Q: The target is a Ktedonobacteraceae protein of the polyketide cyclase / dehydrase and lipid transport family, possibly a single domain of it.

Target sequence: MKVVKTVLIKRPIEDVFTYVTDMKKVTEWTPASEIRQIGSGPICVGACYWQAGEFFGRRLEFTTEITQYEAPRQFGLKSLTGPVTLETLMLFEPSGENTRVTMTGEGEPGGLFKFARSLVSSMLDKQLDAQLEKLKRRLEQDS

Starting minibinder, 63 residues: MSEFAKKVEKLVELAKKNPDKLPLVILILIDFVEKNSEEIEKDDDLVKEVEKIFEKVLKFVNQ

The predicted pose of the binder on its target:
Amino acid sequence: MKVVKTVLIKRPIEDVFTYVTDMKKVTEWTPASEIRQIGSGPICVGACYWQAGEFFGRRLEFTTEITQYEAPRQFGLKSLTGPVTLETLMLFEPSGENTRVTMTGEGEPGGLFKFARSLVSSMLDKQLDAQLEKLKRRLEQDS
Amino acid sequence: MSEFAKKVEKLVELAKKNPDKLPLVILILIDFVEKNSEEIEKDDDLVKEVEKIFEKVLKFVNQ
Repeated sequence: MKVVKTVLIKRPIEDVFTYVTDMKKVTEWTPASEIRQIGSGPICVGACYWQAGEFFGRRLEFTTEITQYEAPRQFGLKSLTGPVTLETLMLFEPSGENTRVTMTGEGEPGGLFKFARSLVSSMLDKQLDAQLEKLKRRLEQDS
Repeated sequence: MSEFAKKVEKLVELAKKNPDKLPLVILILIDFVEKNSEEIEKDDDLVKEVEKIFEKVLKFVNQ
């Protein structure tokens, strides 16, 4: 199951990439309220993070691993734990003085119910829209 | 059964009031079903109820 979303952000590519890859700022544009590196070292392929959020009195936790990191062009993540298997890739392209961000999400349900694929697809579609809209707002408001 | 259905209905109502949080409601529902899958799969009535709830959520999302 694959979802692709594209947004234009009116900021230079270096600003956009730096904001997206600053793990201290992940809570500003994603649903996570906590994030912590597992282990130590620089941001790179193979770096792992624990993330959590509390929603409607329920705590969701997941861990991720960086799968692609090529500044300022690519940033990719995959889930290691969590309710679904997710892999995301963000591609960054300059568009004049602006940045075109393309986000691809791929997910598979862990469950045995056949319609879970449709729910995972719908969740990805809505979540990528929401996250990219928040990202655009955060970056364009700090001009 | 009734307890399970009530919890899901409350999550759906919260999602209707907070549509920007709908993906999180879906994720919570999937997490709940996955963590209880062995108990659900042993009871054909629970399986059918979970399927109906997932179909209801999917119809709401596609509106």

How does this design sit on the target?

A: It has three helices. The first leans on target Phe56. The second lays Leu27, Ile28 and Ile30 across a patch including target Leu60, Val84 and Met123, and the third meets target Phe113, Phe115 and Leu119. Every structure, gain, loss and unchanged result here is computed rather than measured. Each trial makes substitutions in the best binder so far, called the template.

Q: Binder Phe32 grazes target Arg58, while binder Leu58 rests on target Ser118 and Leu119. Does F32Y+L58V compromise recognition of the target?

A: No, predicted recognition is essentially unaffected, and the template stays. Binder Tyr32 makes no lasting contact, and Val58 keeps both of leucine's partners, so a smaller side chain seems sufficient there.

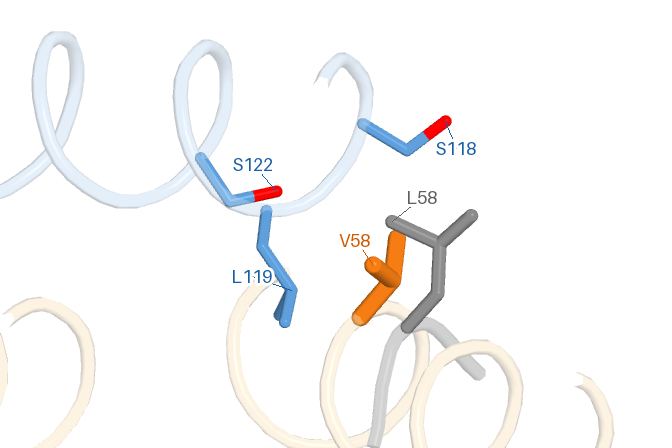
L58V, with the old side chain gray, the new one orange, and target Ser118, Leu119 and Ser122 blue. Here and below, any dashes link polar atoms that lie close in one sampled model; the text goes by what most predictions agree on, which may be fewer bonds.

Q: Binder Val47 touches target Phe113, and binder Leu58 touches target Ser118 and Leu119. Is binding worse or better with V47Y+L58K?

A: Better, by prediction, and this becomes the template. Binder Tyr47 reaches both target Phe113 and Phe115, while binder Lys58 keeps only target Leu119. The larger ring plausibly covers the aromatic patch more fully, though neither substitution is tested alone.

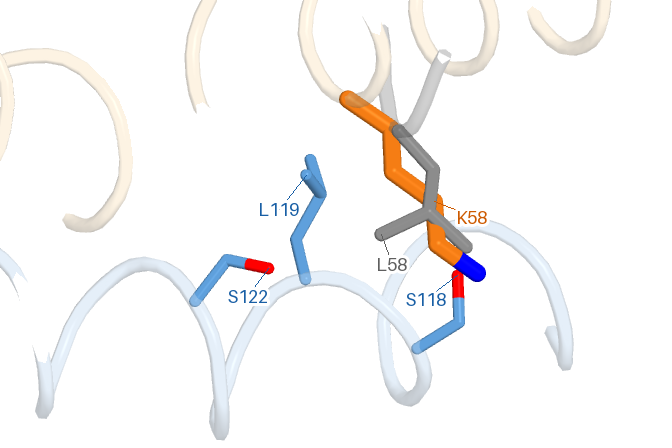
L58K beside target Ser118, Leu119 and Ser122.

Q: Binder Leu14 meets target Phe55 and Phe56, with binder Tyr47 and Lys58 placed as just described. Could L14I+Y47V+K58L give the binder a tighter hold?

A: No, a looser hold is predicted. Binder Ile14 keeps both rings and Leu58 regains target Ser118, but binder Val47 has no stable partner. Losing the tyrosine's aromatic packing is a likely cost.

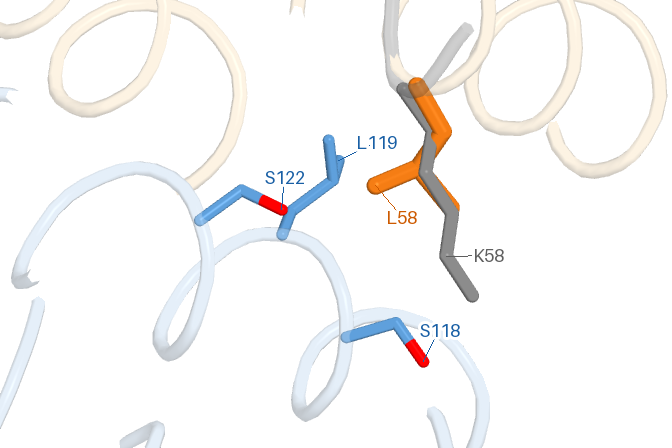
K58L beside target Ser118, Leu119 and Ser122.

Q: Binder Leu24 touches target Pro31 and Gly53, binder Ile30 target Pro83 and Ala116, and binder Lys58 target Leu119. Does L24V+I30Y+K58L compromise recognition?

A: Yes, modelled recognition is compromised. Binder Tyr30 hydrogen-bonds to the target Gly110 backbone, and binder Val24 shifts to target Phe55, which binder Leu11 and Leu14 lose. The bulky tyrosine may gain its bond at the expense of the fit elsewhere.

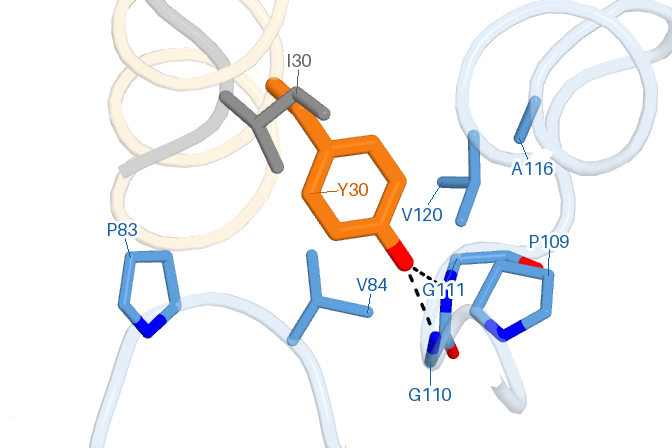
I30Y among target Pro83, Val84, Pro109, Gly110, Ala116 and Val120.

Q: Binder Tyr47 covers target Phe113 and Phe115, binder Phe54 lies against target Phe115, Ala116 and Leu119, and binder Gln63 has no regular partner. Is binding worse or better with Y47I+F54I+Q63N?

A: Worse, as computed. Binder Ile47 and Asn63 make no lasting contact, and Ile54 trades target Ala116 for Phe113. Replacing two rings with isoleucines probably leaves this patch less well covered.

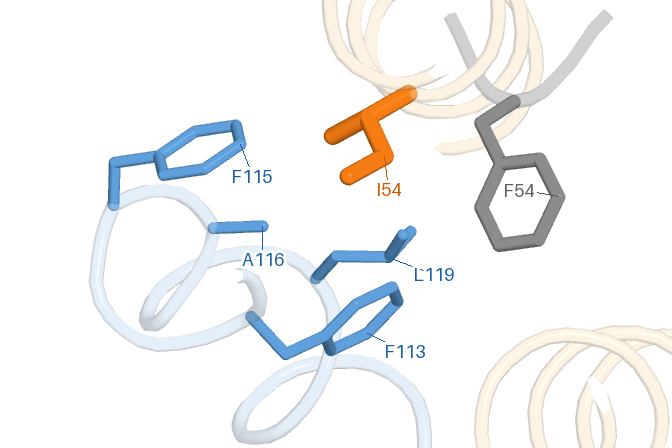
F54I beside target Phe113, Phe115, Ala116 and Leu119.

Q: Binder Leu14 sits on target Phe55 and Phe56, and binder Asp31 on target Leu60 and Pro83. Could L14E+D31E tighten the hold?

A: No, the predicted hold stays similar, and the template is kept. Both glutamates retain those partners, perhaps because their carbon stems can pack while the charges point toward water.

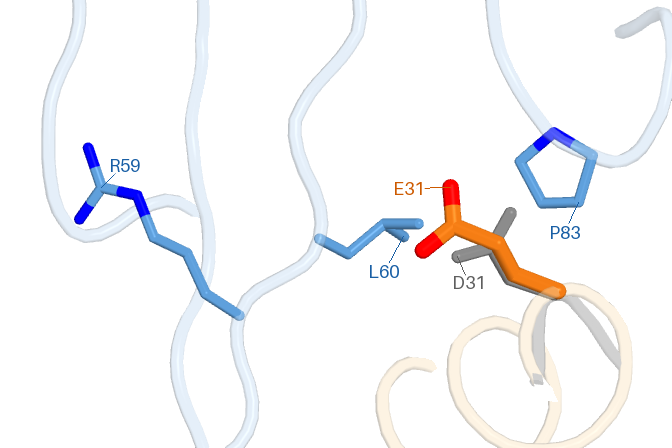
D31E beside target Arg59, Leu60 and Pro83.

Q: Binder Glu41 touches target Phe113, and binder Val61 target Ser122 and Lys126. Does E41A+V61L compromise recognition?

A: No, computed recognition is about the same, so the template stands. The packing partners remain. The binder Leu61 backbone gains a hydrogen bond to target Lys126 while binder Asn62 loses one to target Ser122, possibly an even exchange.

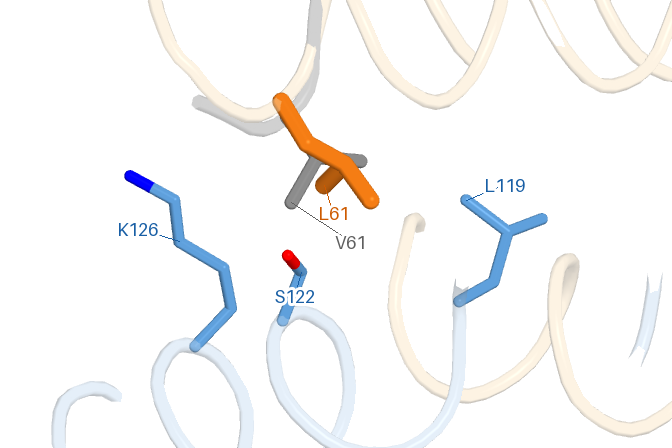
V61L beside target Leu119, Ser122 and Lys126.

Q: Binder Ile40 rests on target Phe113, and binder Phe54 on target Phe115, Ala116 and Leu119. Is binding worse or better with I40N+F54W?

A: Far worse in the prediction, with no reliable placement from which to read contacts. Polar asparagine may suit target Phe113 poorly, but this trial cannot separate the two substitutions.

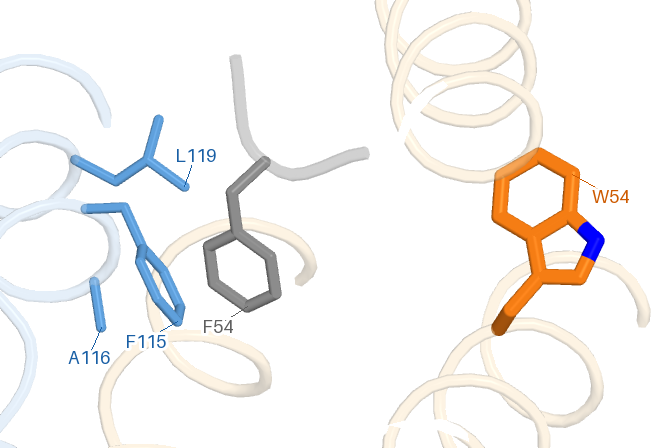
F54W overlaid on the template's pose, with target Phe115, Ala116 and Leu119.

Q: Binder Leu14 contacts target Phe55 and Phe56, while binder Phe32 only brushes target Arg58. Could L14F+F32E give a tighter hold?

A: No, a much looser hold is expected, and the binder's position becomes uncertain. Contacts cannot explain this; one possibility is that binder Phe32 supports the helical bundle in a way glutamate cannot.

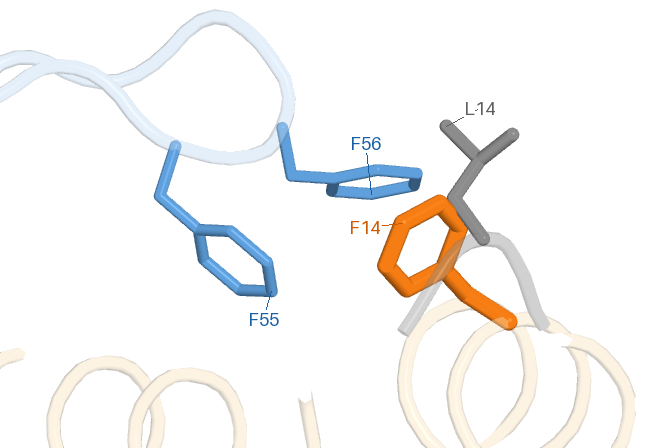
L14F beside target Phe55 and Phe56.

Q: Binder Pro23 meets target Lys126 and Gln127, and binder Ser37 and Glu41 both touch target Phe113. Does P23A+S37A+E41K compromise recognition?

A: No, predicted recognition is little changed, and the template remains. Binder Ala23 meets target Met123 and Gln127, while binder Ala37 and Lys41 stay on target Phe113. With glutamate, alanine and lysine all tolerated, charge seems unimportant at binder position 41.

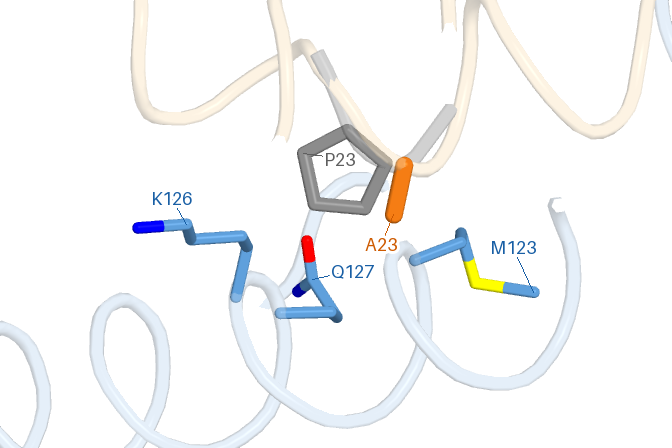
P23A beside target Met123, Lys126 and Gln127.

Q: Binder Val25 touches target Phe55, binder Asp31 target Leu60 and Pro83, and binder Val57 target Leu119. Is binding worse or better with V25L+D31L+V57L?

A: Much worse, as modelled, and no dependable complex emerges. The leucines may crowd places that are already filled, though the responsible substitution is unknown.

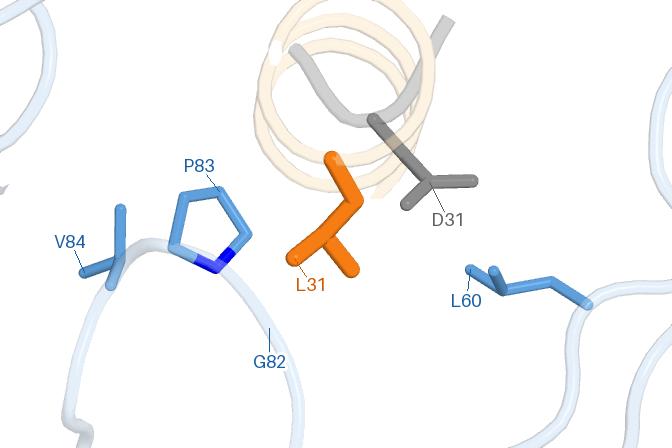
D31L beside target Leu60, Gly82, Pro83 and Val84.

Q: Binder Ile30 lies against target Pro83 and Ala116, and binder Asp31 against target Leu60 and Pro83. Could I30A+D31E strengthen the hold?

A: No, the predicted hold is far looser, without a trustworthy pose. Since D31E is tolerated alongside L14E, suspicion falls on alanine, which would remove hydrophobic bulk from the middle of the interface.

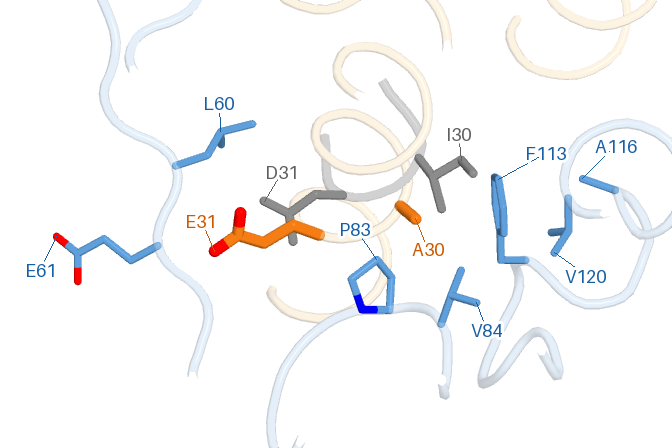
I30A+D31E among target Leu60, Pro83, Val84, Phe113, Ala116 and Val120.

Q: Binder Leu14 spans target Phe55 and Phe56, and binder Phe54 spans target Phe115, Ala116 and Leu119. Does L14I+F54N compromise recognition?

A: Yes, computed recognition suffers. Binder Ile14 keeps only target Phe56, and binder Asn54 only target Phe115. A small polar side chain probably cannot replace a ring on this greasy surface.

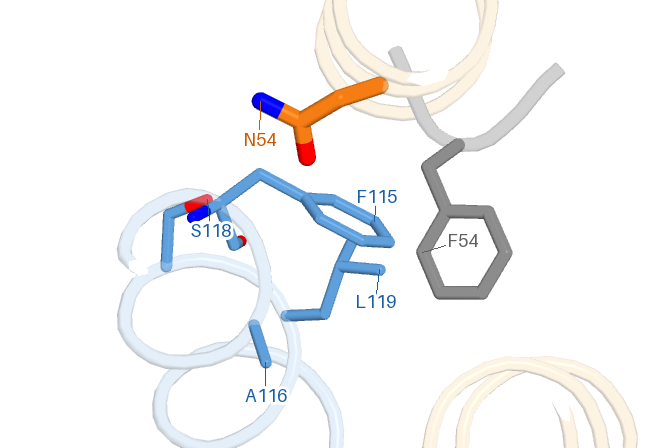
F54N beside target Phe115, Ala116, Ser118 and Leu119.

Q: Binder Leu24 touches target Pro31 and Gly53, binder Ile28 target Arg58, and binder Phe54 the patch around target Phe115. Is binding worse or better with L24E+I28F+F54Y?

A: Far worse by prediction, and the arrangement is too uncertain to assign contacts. Burying a charge at binder position 24 or crowding position 28 could be costly, and the tyrosine may also contribute.

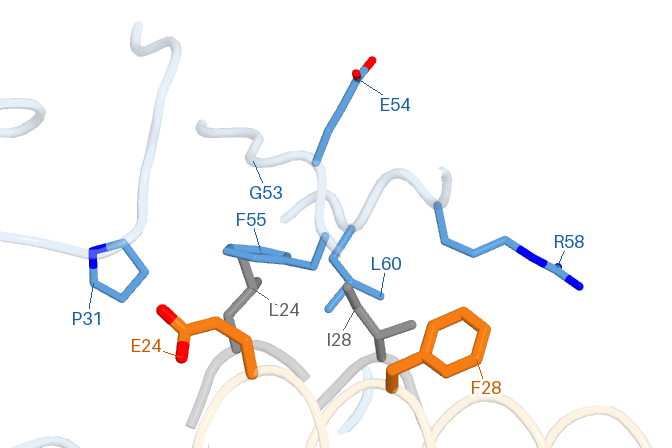
L24E+I28F among target Pro31, Gly53, Phe55, Arg58 and Leu60.

Q: Binder Glu51 leans on target Phe115, and binder Val61 on target Ser122 and Lys126. Could E51I+V61Q give a tighter hold?

A: No, a looser hold is expected. The binder cannot be placed with confidence, so contacts offer no explanation.

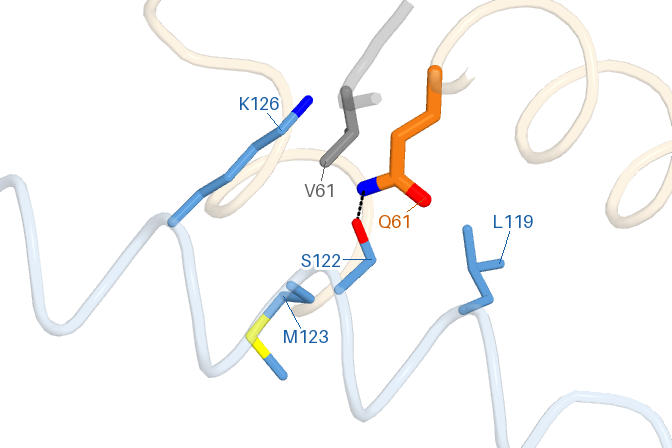
V61Q beside target Leu119, Ser122, Met123 and Lys126.

Q: Binder Lys10 has no consistent partner, binder Asn18 touches target Phe55, and binder Phe54 target Phe115, Ala116 and Leu119. Does K10R+N18H+F54W compromise recognition?

A: No, predicted recognition improves greatly, and this becomes the template. Binder Arg10 stays free, while His18 reaches both target Phe55 and Phe56. Binder Trp54 packs against target Phe115 and Leu119 and hydrogen-bonds to target Ser118 and the Phe115 backbone. A broad ring with a polar group plausibly suits this site, though the credit belongs to the set. The result also points to I40N as the likelier problem in I40N+F54W.

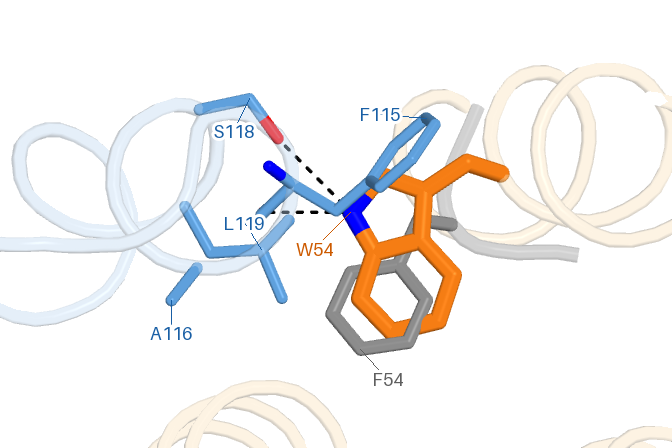
F54W beside target Phe115, Ala116, Ser118 and Leu119.

Q: Binder Pro23 meets target Lys126 and Gln127, binder Glu34 touches target Leu112 and bonds to the target Phe113 backbone, and binder Trp54 sits as just described. Is binding worse or better with P23Y+E34K+W54F?

A: Much worse, as computed. Binder Tyr23 meets target Pro31, Met123 and Gln127, binder Lys34 bonds to the target Pro83 backbone instead, and binder Phe54 packs without tryptophan's hydrogen bonds. The lost bonds and shifted packing may both matter.

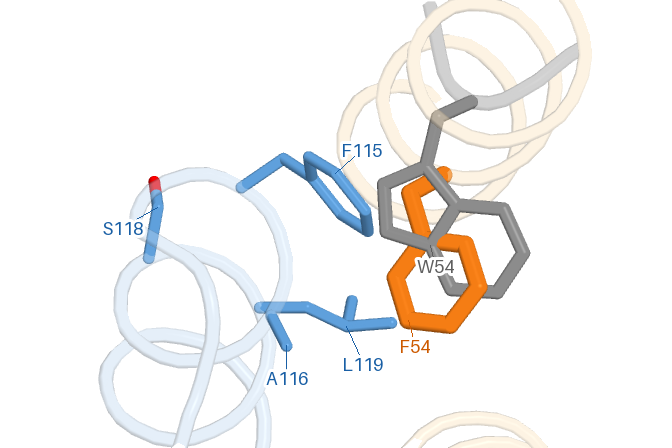
W54F beside target Phe115, Ala116, Ser118 and Leu119.

Q: Binder His18 touches target Phe55 and Phe56, and binder Ile30 now meets target Val84, Leu119, Val120 and Met123. Binder Tyr47 covers target Phe113 through Phe115, hydrogen-bonding to target Lys114. Could H18N+I30V+Y47V tighten the hold?

A: No, the modelled hold is far looser, with no convincing placement. All three side chains shrink, probably thinning the packing at the centre and both ends of the interface together.

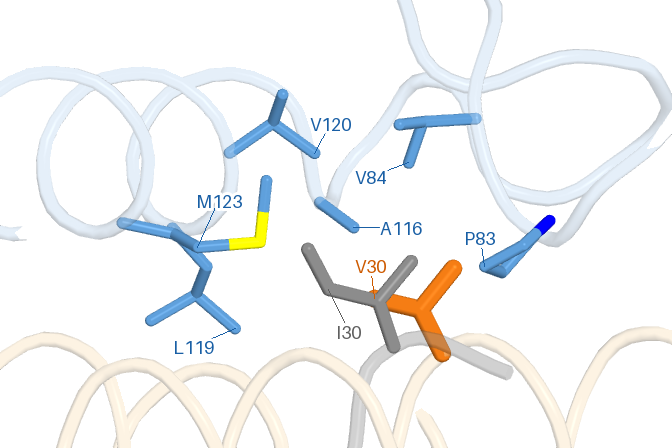
I30V among target Pro83, Val84, Ala116, Leu119, Val120 and Met123.

Q: Which design comes out best overall?

A: The one carrying K10R+N18H+V47Y+F54W+L58K. It is predicted to bind far better than the starting design, with a confidently modelled interface.

Final sequence: MSEFAKKVERLVELAKKHPDKLPLVILILIDFVEKNSEEIEKDDDLYKEVEKIWEKVKKFVNQ

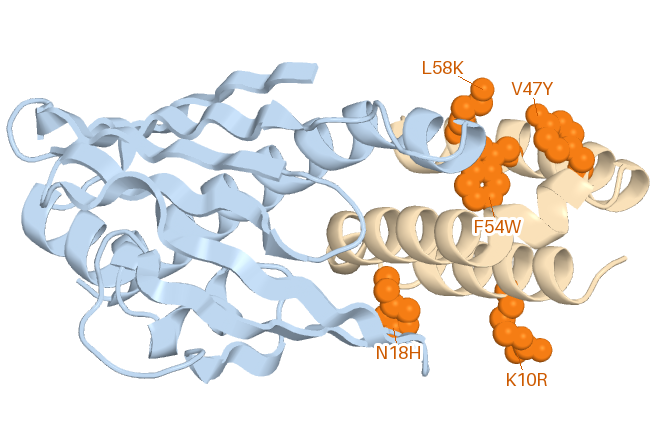
The whole final complex, with the target pale blue, the binder pale orange, and side chains that differ from the start as orange spheres.

Q: What does this target want from a binder?

A: The predictions favor covering two aromatic patches and the hydrophobic stretch between them. At target Phe55 and Phe56, they favor binder Leu14 with His18. In the middle, they favor medium-sized aliphatic side chains at binder positions 24, 28 and especially 30. Around target Phe113, Phe115 and Leu119, they favor a hydrophobic binder Ile40 and rings that can also hydrogen-bond, binder Tyr47 and Trp54. Binder Glu34 bonds to the target backbone nearby, and binder Glu51 forms a salt bridge with target Lys114. Binder positions 37, 41 and 58 appear more forgiving.

The predictions disfavor shrinking binder positions 30, 47 or 54, putting polar groups at 24 or 40, and adding bulk at 25, 28 or 30. Because the substitutions come in groups, each of these preferences remains an inference.